# A helical minibinder for a GntR C-terminal domain

How can a small protein grip a surface where oily side chains lie among negative charges? The site on this GntR C-terminal domain-containing protein from Curtobacterium mixes leucines, valines and an isoleucine with acidic residues and loops. A binder has to cover the nonpolar patches without stranding polar groups away from water.

Target sequence: MTSTFDRVRDELGSAIVTGVLPTWHRDSIDGFVVRTGASRSIVREAVRVLVGCGLLSARRRTGLLVHPPGAWDVTDPLVLGWQLAGPDRDRVLSELRAVRRAVEPAAAAAAAETVSTGRVLRPRAPGPLADLVTPDPLVELLASATIMSEWTDADDAATFLLADLQLHRSLLTLSGNAFFIRLGRVTARALDERASIRPDLHDVGLHVRLAHAVADGDAAVAAATMTEIIDRTDVVQPPVA

Starting binder, with three helices: MSEEEKEEINEKTKERMKKDLIKRYGKYPPGLKEILEDLVKLDFKDFMPPYIRLKGALMAIEEEKKQ

Co-folded model of the target and the binder:
């Protein structure tokens, strides 16, 4: 269910990121009321969100001013969503992949180092099922890889995607670097945007190899395997069938 | 594929995944079936994280018992 607030926020945000409301465009709350057909209070709330994303500024004397892309918080899920829904989709996906290529091999190496140097895994004795839901990113990494290897054509394709997303999340958590964890949430959008692409056995094998390299504490193999996974997504983007 | 067809495949996949864990681990620990019956009621995106956590914990317990 989309609220009137959500519609107005997305209409204005999309207009800014697509250039319908161009850089340095000046406007007012009343102007946006006319554009959207919504109440002043709803428009004011939407404007607060857009100011927070860096898309515009609001000043008492000069009104609303649309800002250039350099000011936008391109890591905000709303801004990513508006850009990916518009004509910049391929460029934004390419930029997200470049960030993955720069960051994720290092995160994989750091995850393996965490396993090899800083971790004492206590055996988990059987007990109340509450203990079974305690997060353990290494255990979750291995389980995610196992789910990916068990995926078949009869399964929902989202199974592979969601296991892959969890595998990357667990890996980033194991890296112990809050910046890698945060950046991983942003770059995961590139994985989500490819949900219709079917995995092949080589890709499955690479993800299994990655999980085991991390579990074995092998930083060099973890980094190299992650690089290969990312590089395979850069080769050719097949058409959506 | 319509949203209705996609939702049906989602539900069948969750049901298969539940049955797989029960088949492999259902005699140990107690209560697993009940937890999984609650998990499959969740939308697929909300189902997967706790399922993965549960599967991983069961795999770890299994590995310890082999020693």
């Amino acid at each position: 269910m989309t609220s009137t607030f959500d519609r107005v926020r997305d209409e204005l945000g999309s207009a800014i990121v697509t250039g319908v409301l161009p850089t340095w465009h000046r406007d007012s709350i009343d102007g946006f009321v006319v554009r959207t057909g919504a109440s002043r209070s709803i428009v004011r709330e939407a404007v607060r969100v857009l100011v927070g994303c860096g898309l515009l500024s609001a000043r008492r004397r000069t009104g609303l001013l649309v800002h250039p892309p350099g000011a936008w918080d391109v890591t905000d899920p709303l801004v990513l969503g508006w850009q990916l829904a518009g004509p910049d989709r391929d460029r934004v996906l390419s930029e997200l992949r470049a960030v993955r290529r720069a960051v994720e091999p290092a995160a994989a190496a750091a995850a393996a180092e965490t396993v090899s140097t800083g971790r004492v895994l206590r055996p988990r004795a059987p007990g109340p099922l509450a203990d079974l839901v305690t997060p353990d990113p290494l255990v979750e990494l291995l389980a995610s890889a196992t789910i990916m290897s068990e995926w078949t054509d009869a399964d929902d394709a989202a199974t592979f995607l969601l296991a892959d997303l969890q595998l990357h999340r667990s890996l980033l958590t194991l890296s112990g670097n809050a910046f890698f964890i945060r950046l991983g949430r942003v770059t995961a959008r590139a994985l989500d945007e490819r949900a219709s692409i079917r995995p092949d056995l080589h890709d499955v094998g690479l993800h299994v190899r990655l999980a085991h390299a991390v579990a074995d504490g092998d930083a060099a193999v973890a980094a190299a395997t992650m690089t290969e996974i990312i590089d395979r997504t850069d080769v050719v983007q097949p058409p959506v069938a | 594929m319509s949203e209705e067809e996609k939702e049906e495949i989602n539900e069948k996949t969750k049901e298969r995944m539940k049955k797989d864990l029960i088949k492999r681990y259902g005699k140990y620990p107690p209560g697993l079936k009940e937890i999984l019956e609650d998990l499959v009621k969740l939308d697929f995106k909300d189902f997967m994280p706790p399922y993965i956590r549960l599967k991983g914990a069961l795999m770890a317990i299994e590995e310890e018992k082999k020693q």

All structures and effects here come from a structure prediction model, and real binding may differ. Residues numbered up to 67 are the binder's, and those from 100 upward are the target's. Each trial is compared with the working design, the best one so far.

## Helix 1 and the face of helix 3

Binder R16, in helix 1, forms a salt bridge with target D155. What does R16E do?

Prediction: Binding is far weaker, and the model cannot place the binder reliably. Glutamate probably turns an attraction into repulsion between two acids.

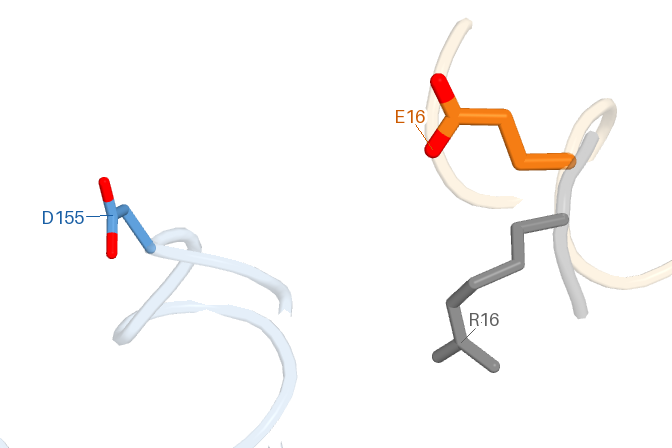
R16E beside target D155, with the old side chain gray, the new one orange and the target's residues blue. The close-ups each come from a single predicted structure, whose polar contacts are dashed; a bond that most other predictions lack is treated as absent in the text.

L54, in helix 3, has no lasting contact with the target. How does L54H fare?

Prediction: The variant is much less likely to bind, with no dependable pose. Lost contacts cannot explain this, but polar histidine may sit badly near target L129, L132 and V133.

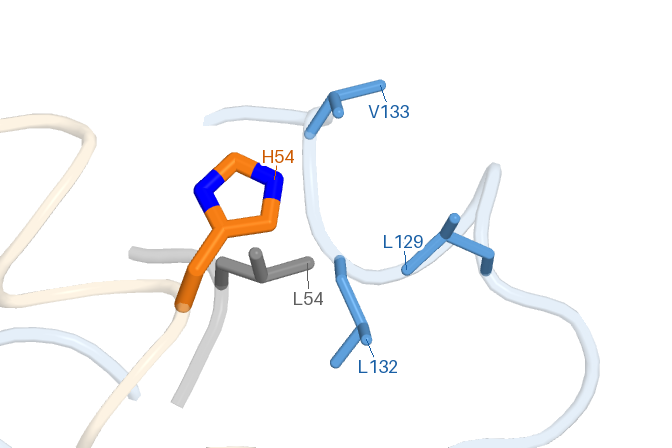
L54H near target L129, L132 and V133.

Further along helix 3, A60 grazes target V139. What comes of A60I?

Prediction: Modelled binding is about the same. Isoleucine reaches L121, P123 and V139, while binder I61 loses L132, so gain and loss may cancel.

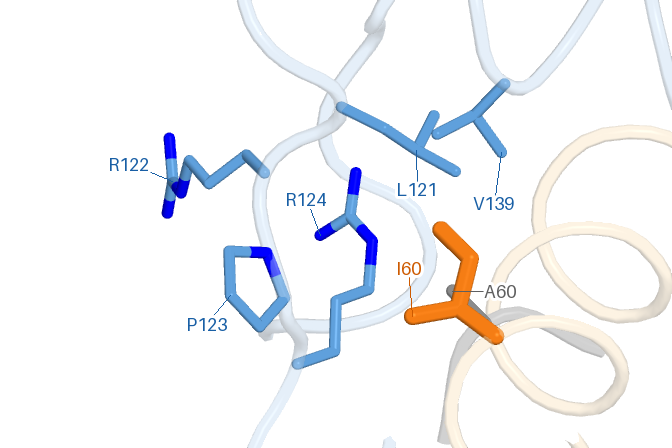
A60I with target L121, P123 and V139.

K6, in helix 1, brushes D156. In helix 3, R53 pairs with E140, lies against V133 and P135, and hydrogen-bonds to the V133 backbone. K55 pairs with E150 and rests on A143, T146 and I147. What follows from K6V, R53K and K55S together?

Prediction: The set is predicted to impair binding severely, leaving the pose uncertain. Lysine offers fewer hydrogen bonds than arginine, and serine lacks lysine's reach and charge, but the three effects cannot be separated.

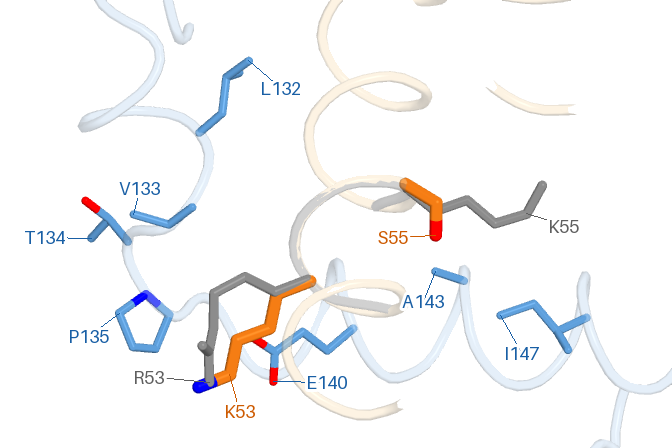
R53K and K55S, laid onto the earlier design's pose, with target V133, P135, E140 and I147.

L54 makes no steady contact, and A60 only just reaches V139. What about L54V with A60V?

Prediction: The pair is predicted to improve binding and enters the working design. V54 lightly touches L129 and V133, and V60 settles against V139, although I61 loses L132. Compact nonpolar side chains seem to fit here, but neither substitution is tested alone.

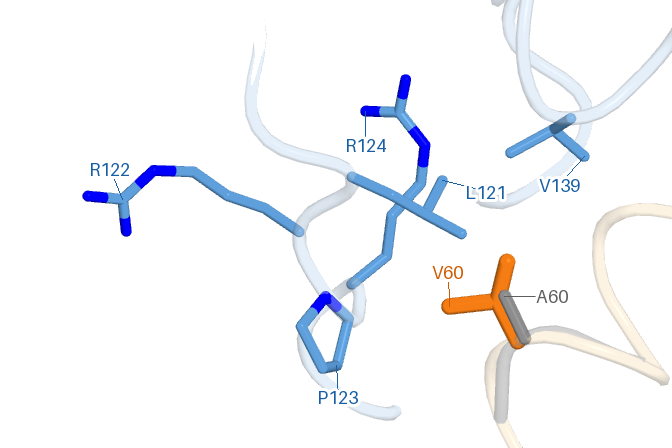
A60V with target L121, P123 and V139.

K55 now lies along T146 and I147 and still pairs with E150. What is the effect of K55H?

Prediction: Predicted binding is much weaker, and no trustworthy pose emerges. Shorter and mostly uncharged, histidine probably cannot maintain the salt bridge.

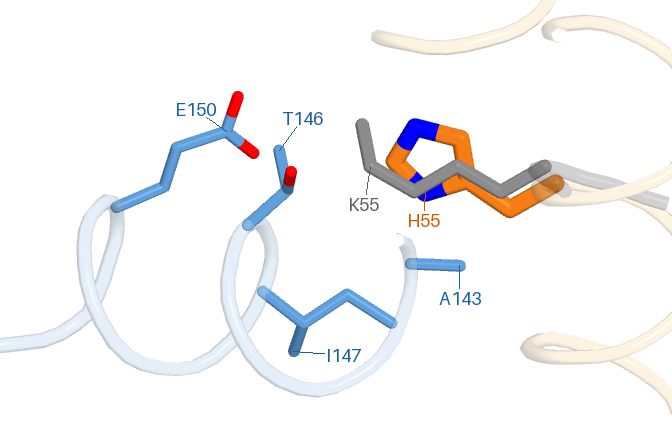
K55H with target T146, I147 and E150.

V60 rests against V139. How does V60T compare?

Prediction: The model sees little difference, so valine stays. Threonine meets P123 instead, V54 gains L132, and M48 loses A163. This position apparently tolerates a hydroxyl on a valine-shaped side chain.

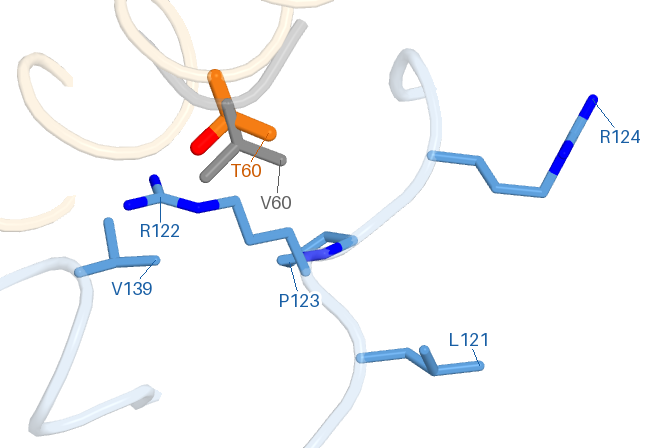
V60T with target P123 and V139.

## Helix 2, the loop before it and the central contacts

E37, in helix 2, has no regular partner on the target. What happens with E37D?

Prediction: The variant is predicted to bind better and becomes the working design. D37 has no steady contact either, though V54 gains one with L132. Any effect is presumably indirect, and the contacts do not establish its cause.

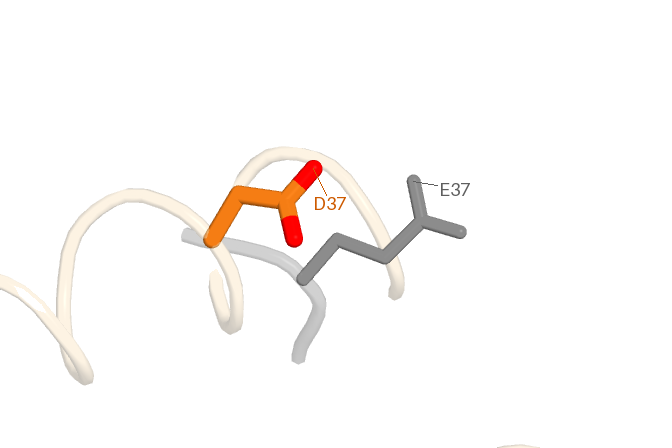
E37D, with no target residue close enough to be drawn.

Loop residue P29 currently makes no steady contact, while I52 in helix 3 nestles among E140, A143, I147 and Q166. Where do P29S and I52M lead?

Prediction: Binding is far less likely, by the model, which finds no convincing placement. Methionine may fit the hollow poorly, or serine may loosen the loop that proline stiffens.

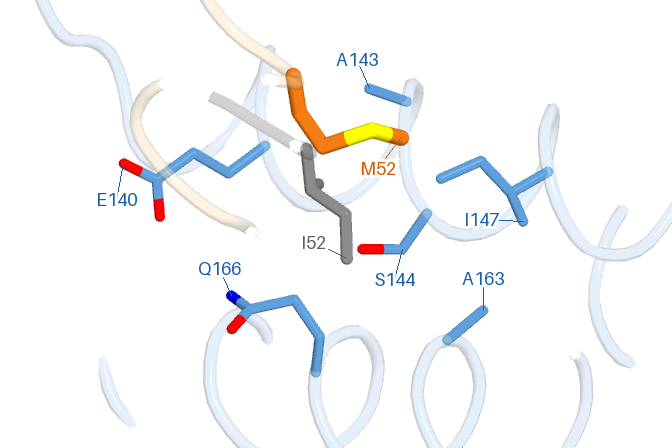
I52M with target E140, A143, I147 and Q166.

A57, in helix 3, sits against L132. What does A57N do?

Prediction: It is predicted to bind far worse here, with no reliable pose. The lone contact of alanine does not explain so large a drop.

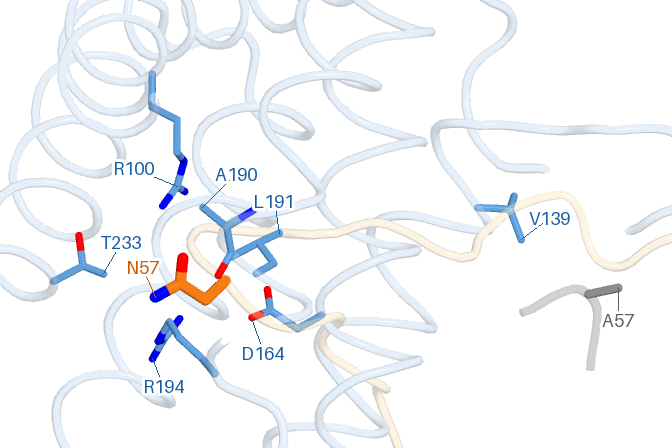
A57N, laid onto the earlier design's pose, with target residues including R100, V139, D164 and R194.

M17, in helix 1, leans on T159, and K55 contacts T146, I147 and E150. How do M17Q and K55L fare together?

Prediction: Modelled binding is weaker. Q17 scarcely reaches T159, and L55 covers A143 and I147 but cannot pair with E150. Either loss could be responsible.

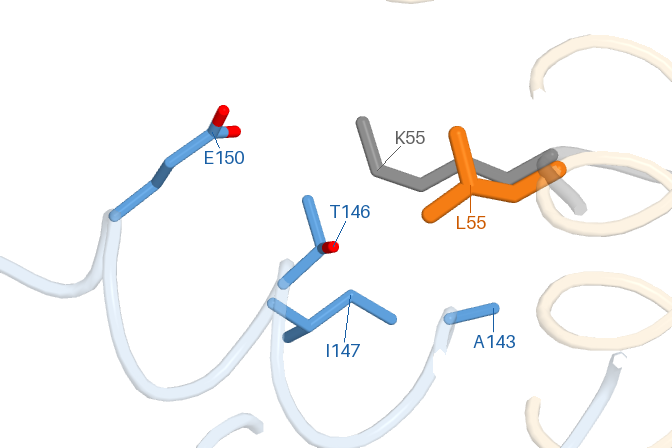
K55L with target A143, I147 and E150.

## Along helix 3

M48 lies against L162 and A163. What is the result of M48F?

Prediction: This substitution is predicted to impair binding greatly. Phenylalanine keeps both contacts and adds T159, but binder F44 loses A158. The rigid ring may disturb neighbouring packing that flexible methionine accommodates.

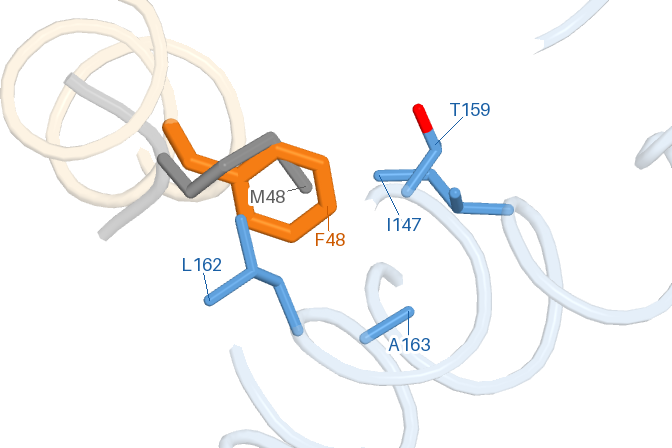
M48F with target T159, L162 and A163.

Y51 rests on I147, and E64 on A125. What do Y51W and E64L bring?

Prediction: The design is predicted to bind much worse. W51 hardly meets I147, L64 contacts P123, and V54 loses L132. The larger ring may shift the helix, though E64L could also contribute.

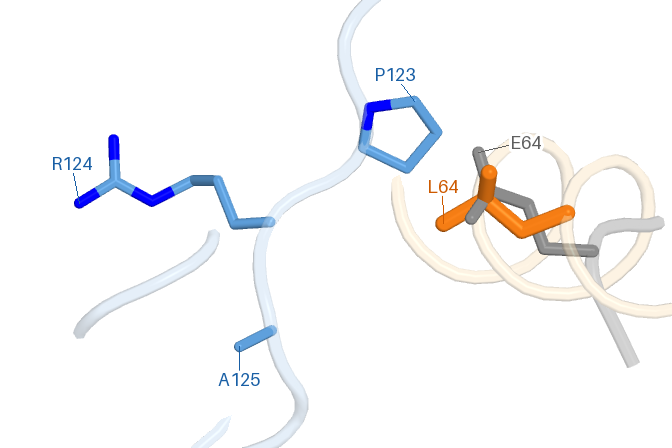
E64L with target P123, R124 and A125.

R16 pairs with D155, and I61 touches P126. What follows from R16A with I61P?

Prediction: Computed binding weakens sharply, and the pose is unresolved. Alanine removes the salt bridge and proline tends to break helices, so either could account for it.

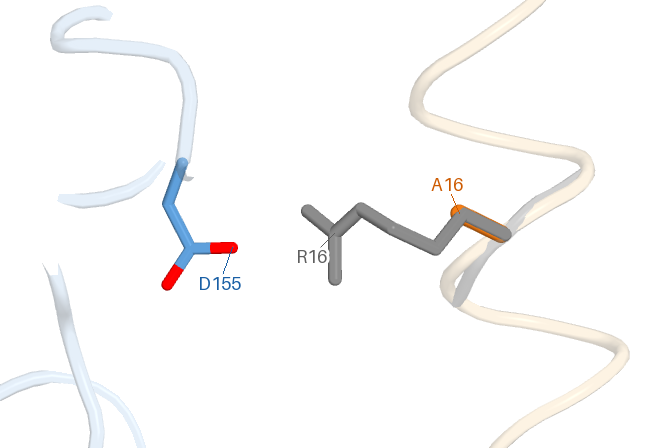
R16A, laid onto the earlier design's pose, beside target D155.

## The target's loops and the edges of the site

A57 still touches only L132. What about A57Q?

Prediction: Predicted binding is stronger, and the working design takes Q57. Glutamine lies against D131 and L132 and hydrogen-bonds to the T134 backbone. Its amide likely finds a polar partner that alanine cannot use.

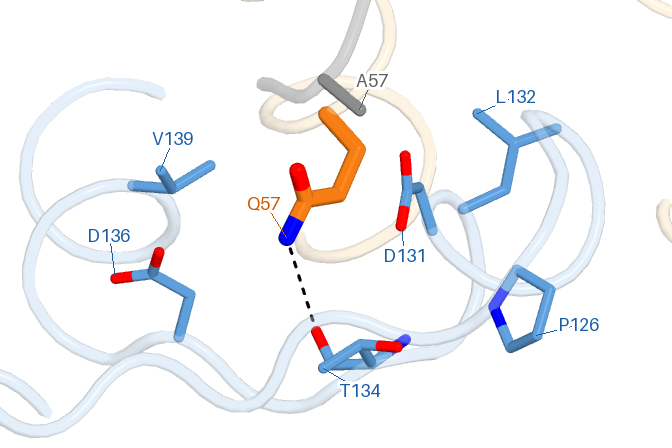
A57Q with target D131, L132 and T134.

In helix 3, K45 skims L162, Q57 contacts D131, L132 and the T134 backbone, and E64 now has no steady partner. How do K45E, Q57N and E64Q perform?

Prediction: The variant is more likely to bind, by the model, and all three are kept. N57 hydrogen-bonds to the backbones of D131, L132 and T134. E45 rests against L162, Q64 brushes P123 and R124, and binder P29 loses a contact with P128. The hydrogen bonds may help, but asparagine fares far worse in the earlier A57N trial, so its value appears to depend on the accompanying substitutions.

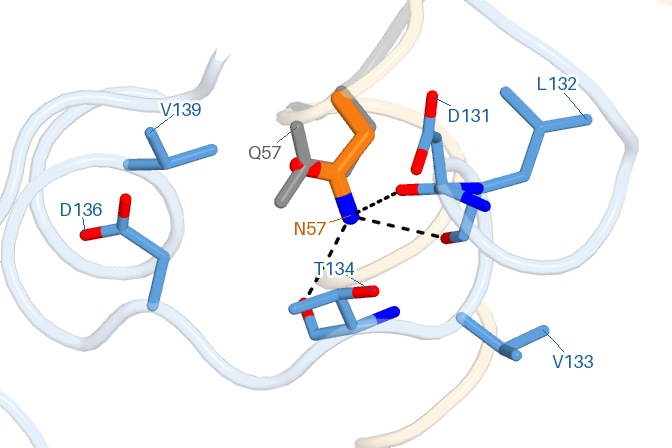
Q57N with target D131, L132 and T134.

V40, in helix 2, has no steady contact. P49, in helix 3, grazes Q166 and R169, and K55 touches I147 and pairs with E150. What do V40K, P49L and K55L do?

Prediction: The variant is predicted to bind worse. K40 finds no partner, L49 meets Q166, L55 covers A143 and I147, and V54 gains L132. Losing the K55 salt bridge is a plausible cause, though it is not isolated.

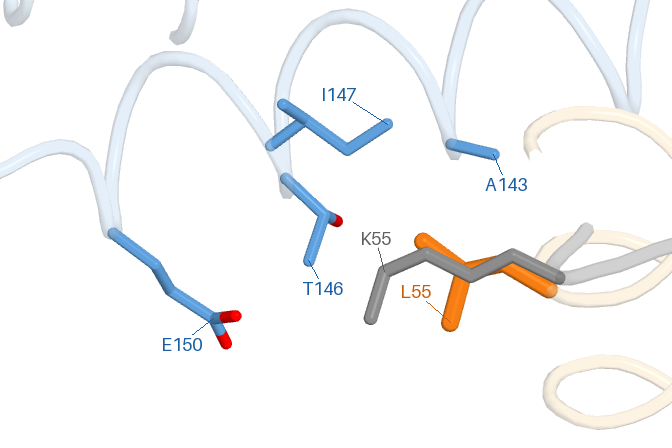
K55L with target A143, T146, I147 and E150.

## What this target wants

The best design overall carries E37D, K45E, L54V, A57N, A60V and E64Q. It is predicted to bind far better than the start, with a confidently modelled interface.

Final sequence: MSEEEKEEINEKTKERMKKDLIKRYGKYPPGLKEILDDLVKLDFEDFMPPYIRVKGNLMVIEEQKKQ

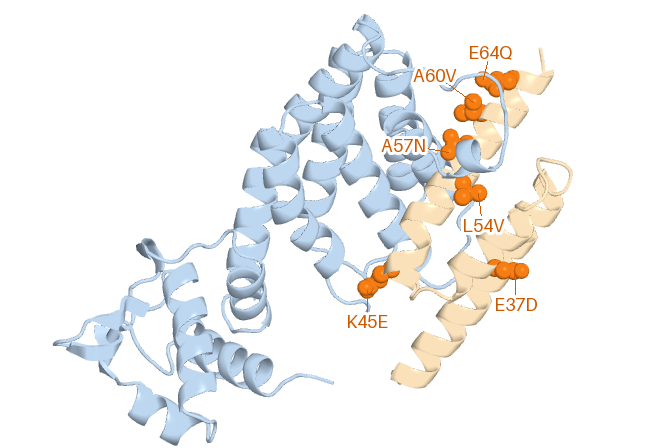
The final complex, with the target pale blue, the binder pale orange and side chains that differ from the start as orange spheres.

The predictions favor an interface carried by helix 3, with a largely nonpolar face. Binder F44 and M48 cover target L162, Y51 and I52 meet I147, L58 rests on L132, and M59 on A143 and T146. Valines suit positions 54 and 60, with 60 the more tolerant.

They also favor long, positive side chains opposite the target's acids: R53 at E140, and R24 and K55 at E150. R16 is worth keeping, although its bridge to D155 is not among the final contacts. Position 57 suits an amide that reaches the target backbone around T134, either glutamine or, alongside E45 and Q64, asparagine.

By the model, the things to avoid are an acid at 16, histidine at 54 or 55, and phenylalanine at 48. Every variant lacking K55 has weaker predicted binding. Methionine at 52, tryptophan at 51 and proline at 61 are suspect too, though each appears only in combination.